The target is a DUF4362 domain-containing protein from Bacillus weihaiensis: MNENELSRGVSSDFIPSVEDIVDSHGDIRNLETFFTYLEKVSEKVPETIRVVKYTTEGAPIIHDLAYDGENHIISTIDSTRDEFGQGDISRAICKSIEKEEMVDRTDYSLSGCDVVEHDRLILVEWE

The starting binder is a nanobody of 113 residues: DVQLVESGGGLVQPGGSLRLSCAASESISRMGLMAWYRQGPGEQRELVAVILTRGSTNYADSVKGRFTISRDNAKNMVYLLMSNLRPEDTAVYYCNRDVFGPWGQGTQVTVSS

Structure prediction before any mutation:
């Protein structure tokens, strides 16, 4: 039993897998998996990733991004463990992931979604 | 943190128009994505419109064709031009870049005959 599993098992029934991208308030595990995903999308190869973020209260927000190998990214946001939010599962079909380079960071956002709530930041990569 | 101050709300008749303004305390070109949200009485806050730094936009279905989001990076302003307003557009309107907050006081829009 490793320390990470023991620590996380106290608060929630959700434990991210080792392949998941986990954004702990800007401290991102498996960021290289996200960049590999972007390469798959540019090469038109189907692929799915999971990005887990945490609210300030510690609730996981689970964001799955499923590229179909053609023109669409299916975005699913699971907020069912967030008692201060909507507490639902929302799905959208999106056109692209947009990269915006700033002086001190790069923003990655979903764009062109048929449910506008999904047109939001996926990750912020700081220099 | 950046301060965002909303203004331009008011009482308007159905079919009328308003332009909301969002003033930023620092350059909005460094803030990236900007958005307008609204919250009606007893309702959850909903995203209405979004604009990327490069000008790409998207809208909630309920406002498509009636609302236009824009940004003026030189003036540090984000705008929401609302036309053909309906009673269901009545809400407090907020600008922000992150759904997690913090939120300002917003600007009240009331559409009533």
């Amino acid at each position: 039993m490793n320390e990470n599993e023991l620590s996380r098992g106290v608060s929630s029934d959700f434990i991210p897998s080792v392949e998941d991208i986990v954004d702990s308030h800007g401290d991102i595990r498996n960021l290289e998996t996200f960049f590999t995903y972007l390469e798959k999308v540019s090469e038109k190869v189907p692929e799915t990733i999971r990005v887990v973020k945490y609210t300030t209260e510690g609730a996981p927000i689970i964001h799955d991004l499923a590229y179909d190998g053609e023109n669409h990214i299916i975005s699913t946001i699971d907020s069912t463990r967030d008692e201060f939010g909507q507490g639902d599962i929302s799905r959208a079909i999106c056109k692209s992931i947009e990269k915006e380079e700033m002086v001190d960071r790069t923003d990655y956002s979903l764009s062109g979604c048929d449910v506008v709530e999904h047109d939001r930041l996926i990750l912020v990569e700081w220099e | 943190d950046v301060q965002l101050v909303e203004s331009g709300g008011g009482l308007v008749q159905p079919g009328g128009s308003l332009r909301l303004s969002c003033a930023a305390s620092e350059s909005i070109s460094r803030m990236g994505l900007m958005a307008w949200y609204r919250q009606g009485p007893g309702e959850q806050r909903e995203l209405v419109a979004v604009i990327l730094t490069r000008g790409s936009t998207n809208y909630a279905d309920s406002v498509k064709g009636r609302f236009t989001i824009s940004r003026d990076n030189a003036k540090n302003m984000v705008y929401l031009l609302m036309s053909n307003l309906r009673p269901e557009d009545t809400a407090v309107y907020y600008c922000n870049r992150d759904v997690f907050g913090p939120w300002g006081q917003g600007t009240q829009v009331t559409v009533s005959s």

The site is a largely charged surface, with residues numbered sequentially along each chain rather than by an antibody scheme. The nanobody's CDR2 meets the target's acidic Glu98, Glu100 and Asp119, while CDR1 and CDR3 face the target's Arg105 and Arg120. Leu47 of the nanobody framework rests on target Val116, in a short helix. All structures and outcomes here are computed rather than measured, so every statement about binding is a prediction.

## Glutamate at position 99

Glutamate in place of Val99, in CDR3, ranks better than the starting design. The valine only rests against target Arg120, whereas the glutamate keeps that contact and adds a salt bridge. Pairing the arginine with an opposite charge is the likely source of the gain, and this mutant becomes the current lead.

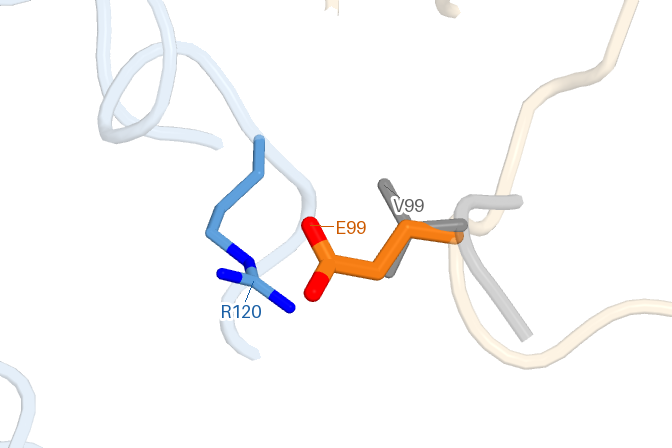
Glutamate (orange) in place of Val99 (gray), with target Arg120 (blue). Throughout, dashed lines are the polar contacts of just the one model drawn; a bond that most other predictions lack is treated as absent in the text.

## Phenylalanine at position 29

Phenylalanine in place of Ser29, in CDR1, leaves the ranking about level. The serine grazes target Met102, while the ring lies against target Arg105, and binder Phe100 gains contact with target Thr55. The added packing brings no evident benefit, so Ser29 stays.

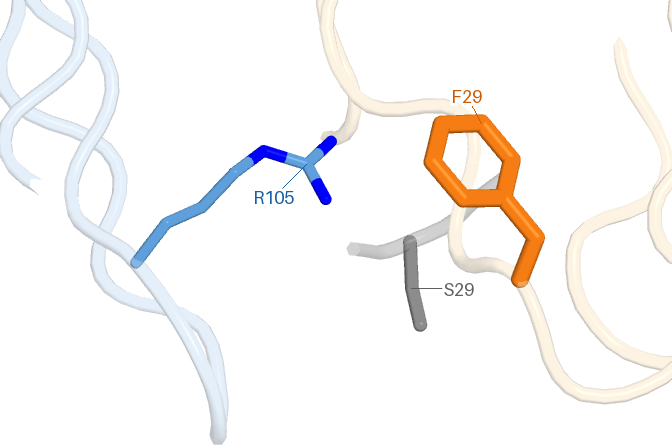
Phenylalanine in place of Ser29 beside target Arg105, with the old binder laid onto the new pose.

## Aspartate at position 54

Aspartate in place of Arg54, in CDR2, is predicted to be severely damaging. The arginine forms a salt bridge with target Glu98 and a hydrogen bond to the backbone of target Lys99, but the mutant cannot be placed on the target with confidence. A carboxylate here would probably be repelled by the target's nearby glutamates.

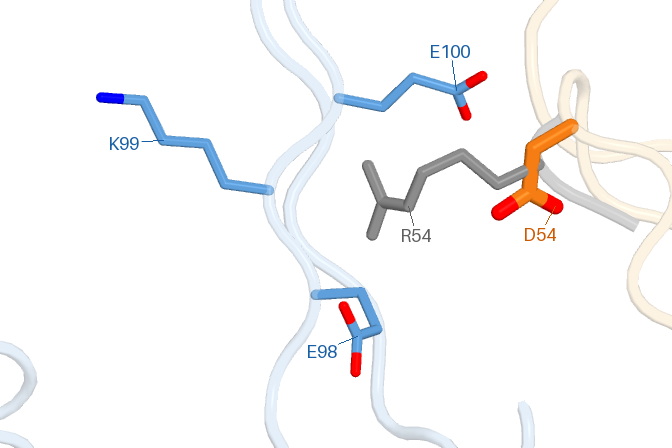
Aspartate in place of Arg54, with target Glu98, Lys99 and Glu100.

## Threonine at position 33

With threonine in place of Leu33, in CDR1, the nanobody is a far poorer predicted binder. Leucine lies against target Arg120, and a shorter, more polar side chain may fail to cover that surface. The mutant has no reliable pose in which to check this.

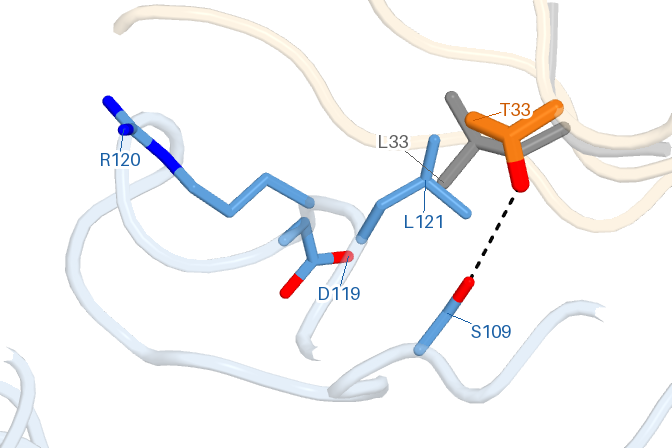
Threonine in place of Leu33, with target Ser109, Asp119, Arg120 and Leu121.

## Valine at position 59

Valine in place of Tyr59, in CDR2, ranks worse than the current lead. Both side chains make only glancing contact with target Val116, so the contacts do not explain the loss.

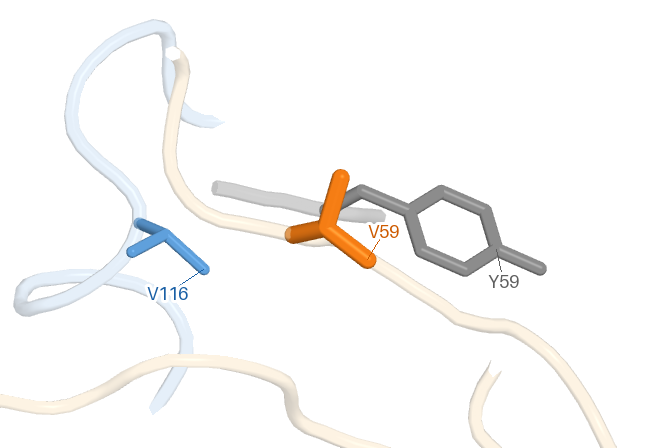
Valine in place of Tyr59, near target Val116.

## Valine at position 52

Valine in place of Leu52, in CDR2, is predicted to weaken binding greatly. Leucine sits against target Glu98, whereas valine scarcely reaches target Glu98 and Glu100. Binder Arg54 also loses its hydrogen bond to the target Lys99 backbone, which suggests that shortening this side chain unsettles the neighbouring part of the loop.

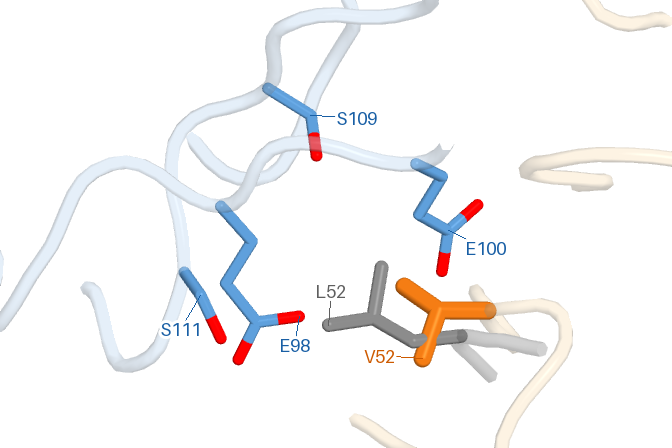
Valine in place of Leu52, with target Glu98, Glu100, Ser109 and Ser111.

## Isoleucine at position 52

The mutant with isoleucine in place of Leu52 ranks worse. Packing against target Glu98 gives way to faint contacts with target Glu100 and Ser109. Because isoleucine matches leucine in size, shape appears to matter: like valine, it branches next to the backbone and may not project its bulk far enough. Leu52 is retained.

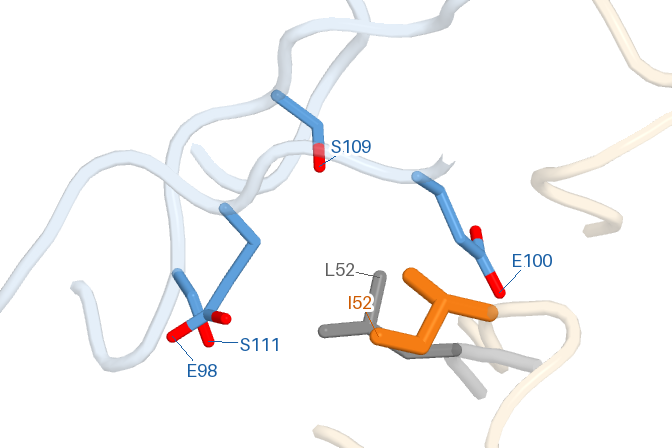
Isoleucine in place of Leu52, with target Glu98, Glu100, Ser109 and Ser111.

## Arginine at position 32

Arginine in place of Gly32, in CDR1, is predicted to destabilize the complex severely. The glycine lies just within reach of target Glu100, Met102 and Asp107, and the mutant yields no trustworthy pose. Although two of those neighbours are acidic, there is probably too little room for a long side chain.

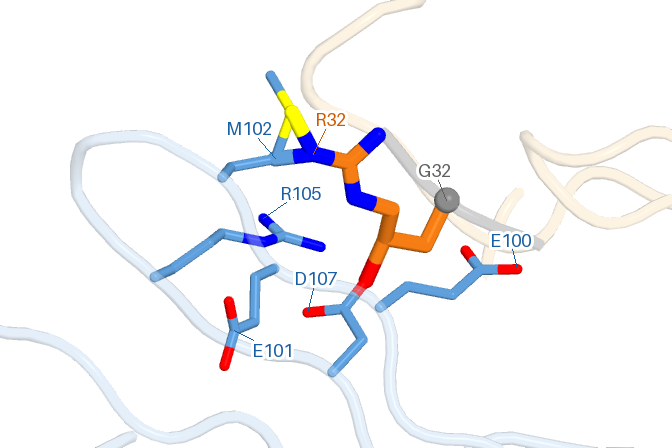
Arginine in place of Gly32, with target Glu100, Met102, Arg105 and Asp107.

## Arginine at position 50

Arginine in place of Val50, in CDR2, ranks far worse. Valine fits against target Asp119, while the arrangement of the mutant complex is uncertain. Arginine could in principle pair with the aspartate, but its bulk, or repulsion from target Arg120, may outweigh that attraction.

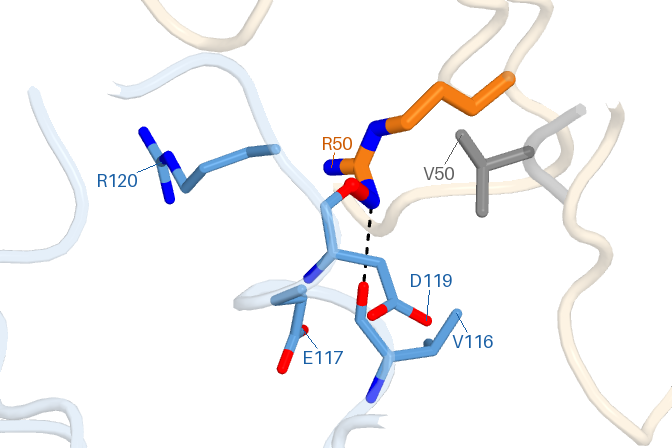
Arginine in place of Val50, with target Val116, Glu117, Asp119 and Arg120.

## Isoleucine at position 30

Isoleucine in place of Arg30, in CDR1, is predicted to be tolerated, with no real change in rank. In the current lead the arginine only brushes target Met102, and isoleucine makes no consistent contact. Little seems to depend on this side chain, and the edit is not carried forward.

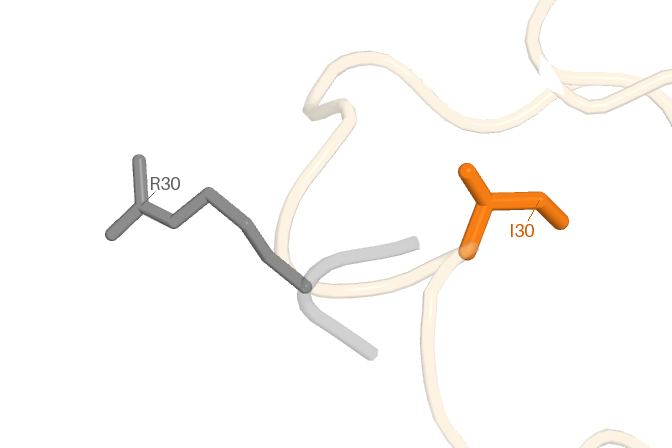
Isoleucine in place of Arg30, with the old binder laid onto the new pose and no target residue close enough to draw.

## Serine at position 53

Serine in place of Thr53, in CDR2, gives a poorer predicted binder. Threonine hydrogen-bonds to target Glu100 through both backbone and side chain, and serine keeps only the side-chain bond. The bond from binder Arg54 to the target Lys99 backbone also disappears. Threonine's extra methyl group may help hold the loop in position.

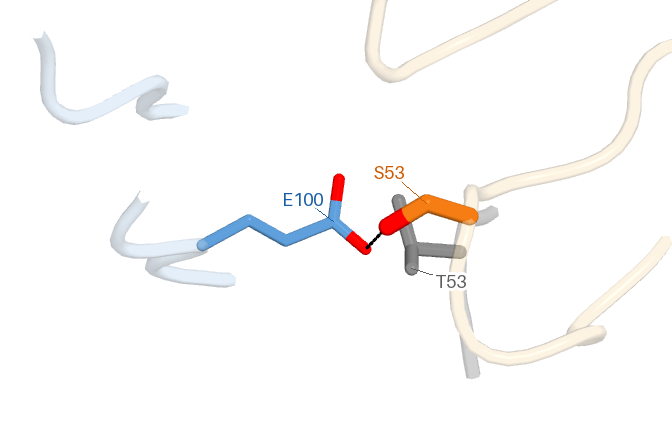
Serine in place of Thr53, beside target Glu100.

## Threonine at position 59

Threonine in place of Tyr59 is predicted to weaken binding. The marginal contact with target Val116 persists, leaving no visible cause at the interface, and the tyrosine stays.

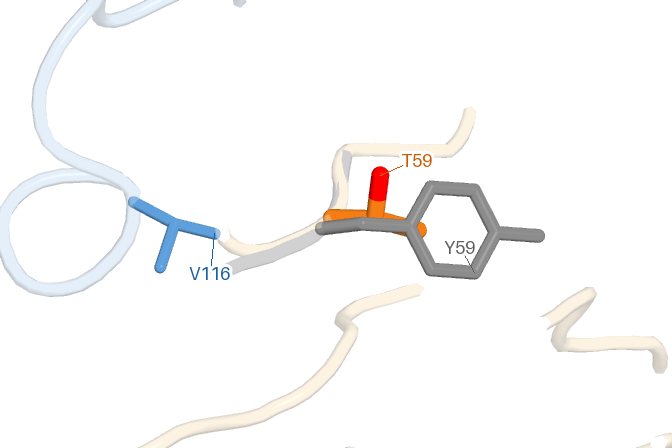
Threonine in place of Tyr59, near target Val116.

## Tyrosine at position 53

Tyrosine in place of Thr53 is predicted to stabilize the complex. It gives up the side-chain hydrogen bond to target Glu100, but keeps the backbone bond and lays its ring against target Glu100 and Met102. Binder Arg54 gains its own backbone bond to that glutamate. Together with the serine mutant, this suggests that packing and backbone bonding matter more here than a small hydroxyl side chain. The current lead now carries Tyr53 and Glu99.

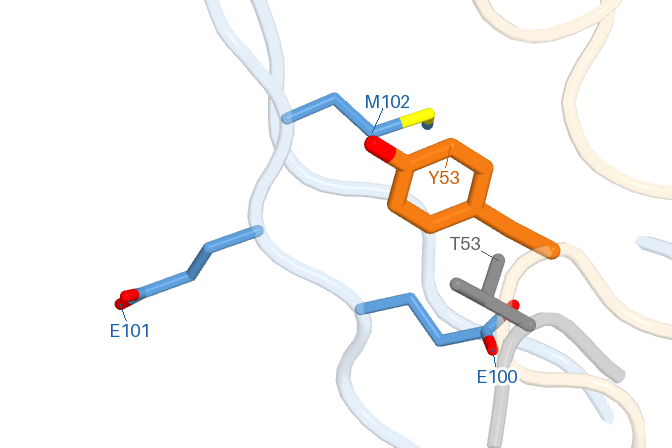
Tyrosine in place of Thr53, with target Glu100, Glu101 and Met102.

## Lysine at position 54

Lysine in place of Arg54 ranks about the same as the current lead. It preserves the backbone hydrogen bond to target Glu100, lies against target Glu98 and Glu100, and forms a salt bridge with the former. Given the aspartate result, positive charge seems more important than which basic residue supplies it. Arg54 remains.

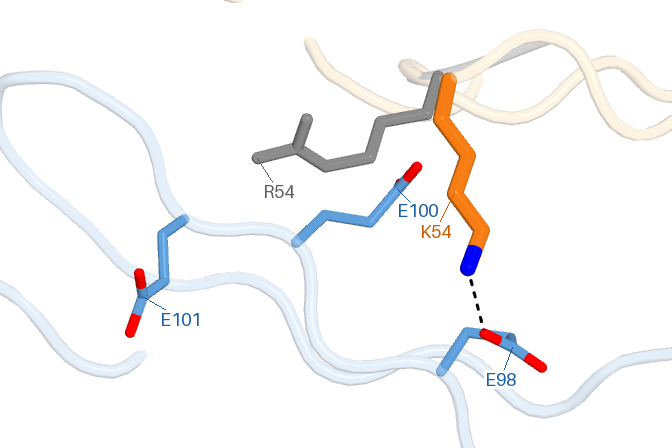
Lysine in place of Arg54, with target Glu98, Glu100 and Glu101.

## Aspartate at position 30

Aspartate in place of Arg30 is predicted to be neutral and is not adopted. Both residues hydrogen-bond to target Arg105 through their backbone, which may explain why reversing the charge matters so little. Aspartate adds packing against target Met102, but also approaches the like charge of target Asp104.

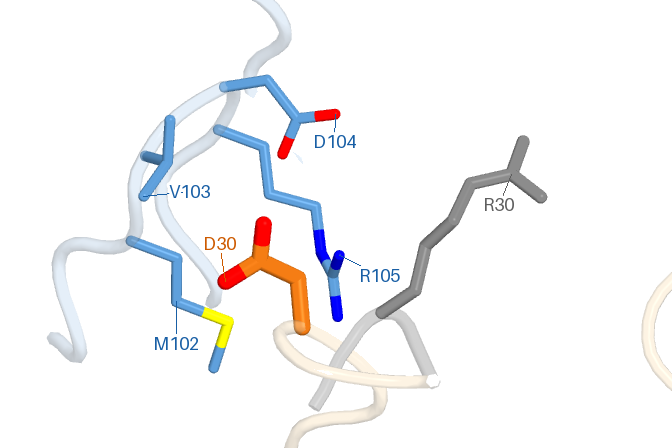
Aspartate in place of Arg30, with target Met102, Asp104 and Arg105.

## Glutamine at position 29

With glutamine in place of Ser29, predicted binding is essentially unchanged. A slight contact with target Met102 is exchanged for an equally slight one with target Arg105, as might be expected at the rim of an interface. The current lead keeps its serine.

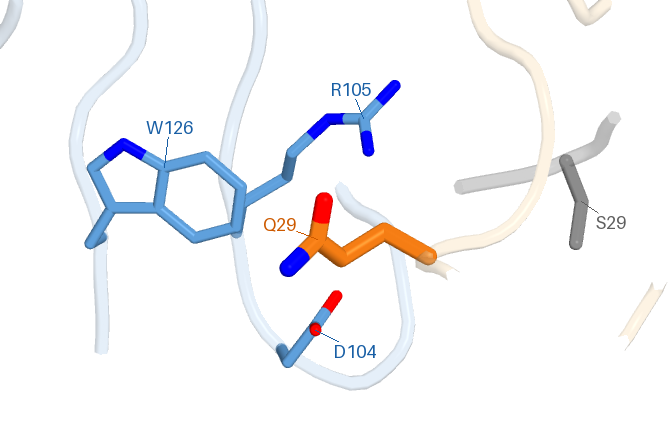
Glutamine in place of Ser29 near target Asp104, Arg105 and Trp126, with the old binder laid onto the new pose.

## Isoleucine at position 59

Isoleucine in place of Tyr59 is predicted to be damaging. Like the tyrosine, it merely skims target Val116, so the contacts again offer no explanation. Valine, threonine and isoleucine all lack the ring and branch near the backbone, so one possibility is that tyrosine better supports the nanobody's own structure.

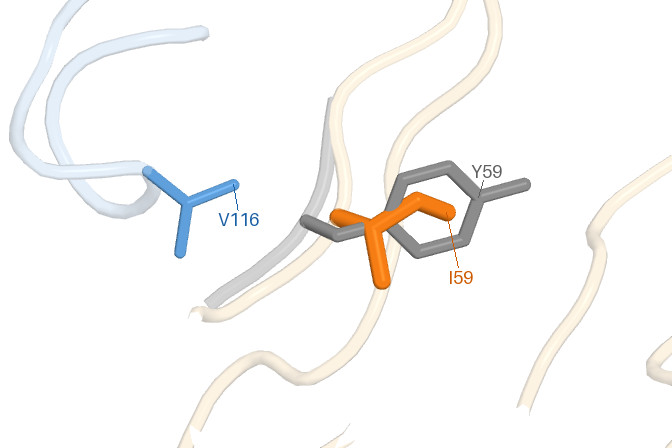
Isoleucine in place of Tyr59, near target Val116.

## Phenylalanine at position 33

Phenylalanine in place of Leu33 is predicted to strengthen binding. Where leucine rests on target Arg120 alone, phenylalanine spans target Ser109, Asp119, Arg120 and Leu121, and its backbone hydrogen-bonds to target Asp107. Elsewhere, binder Ser29 gains a hydrogen bond to target Asp104, while binder Arg97 and Phe100 settle against target Leu121 and Lys53, respectively. The ring probably fills space that leucine only partly occupies, consistent with the large loss for the smaller threonine. This edit joins the current lead.

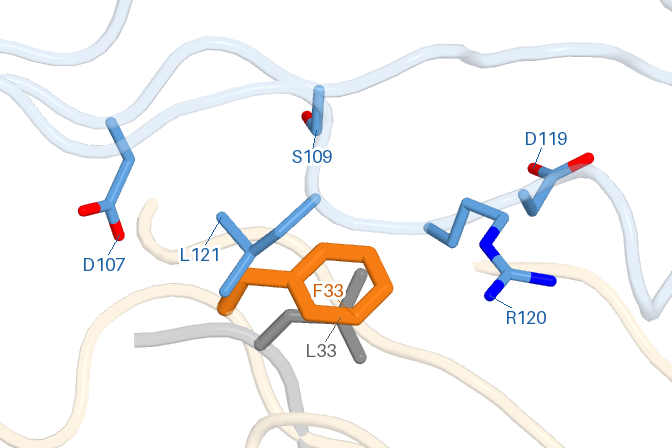
Phenylalanine in place of Leu33, with target Asp107, Ser109, Asp119, Arg120 and Leu121.

## The resulting interface

The best design overall carries Phe33, Tyr53 and Glu99: DVQLVESGGGLVQPGGSLRLSCAASESISRMGFMAWYRQGPGEQRELVAVILYRGSTNYADSVKGRFTISRDNAKNMVYLLMSNLRPEDTAVYYCNRDEFGPWGQGTQVTVSS

It ranks far better than the starting nanobody, and its interface is predicted with confidence.

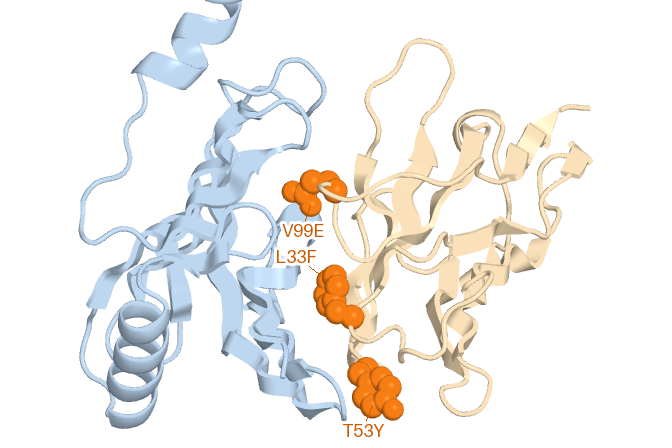
The final complex, with the target pale blue, the binder pale orange and the side chains that differ from the start as orange spheres.

The predictions favor a binder that matches this target's charges locally and covers its surface with well-placed rings. Binder position 99 prefers an acidic side chain opposite target Arg120, and position 54 a basic one opposite target Glu98 and Glu100. Phenylalanine suits position 33, over the patch around target Arg120 and Leu121, and tyrosine suits position 53, against target Met102.

Around these, the modelled interface uses the binder's Leu52 against target Glu98, its compact Val50 against target Asp119, and backbone hydrogen bonds from CDR1 and CDR2 to target Arg105, Asp107 and Glu100. Binder Asn58 bonds to target Cys113 and Asp119, binder Leu47 covers target Val116, and binder Phe100 lies against target Lys53, Tyr54, Thr55 and Ile61, although no mutant tests these three positions. Binder positions 29 and 30 accept each replacement tried, without benefit.

The predictions disfavor an acid at binder position 54, smaller polar residues at 33 and 53, and side chains branched near the backbone in place of Leu52 or Tyr59. They also favor keeping Gly32 and Val50 over arginine, which suggests that a nearby acid on the target invites a positive charge only where there is room for it.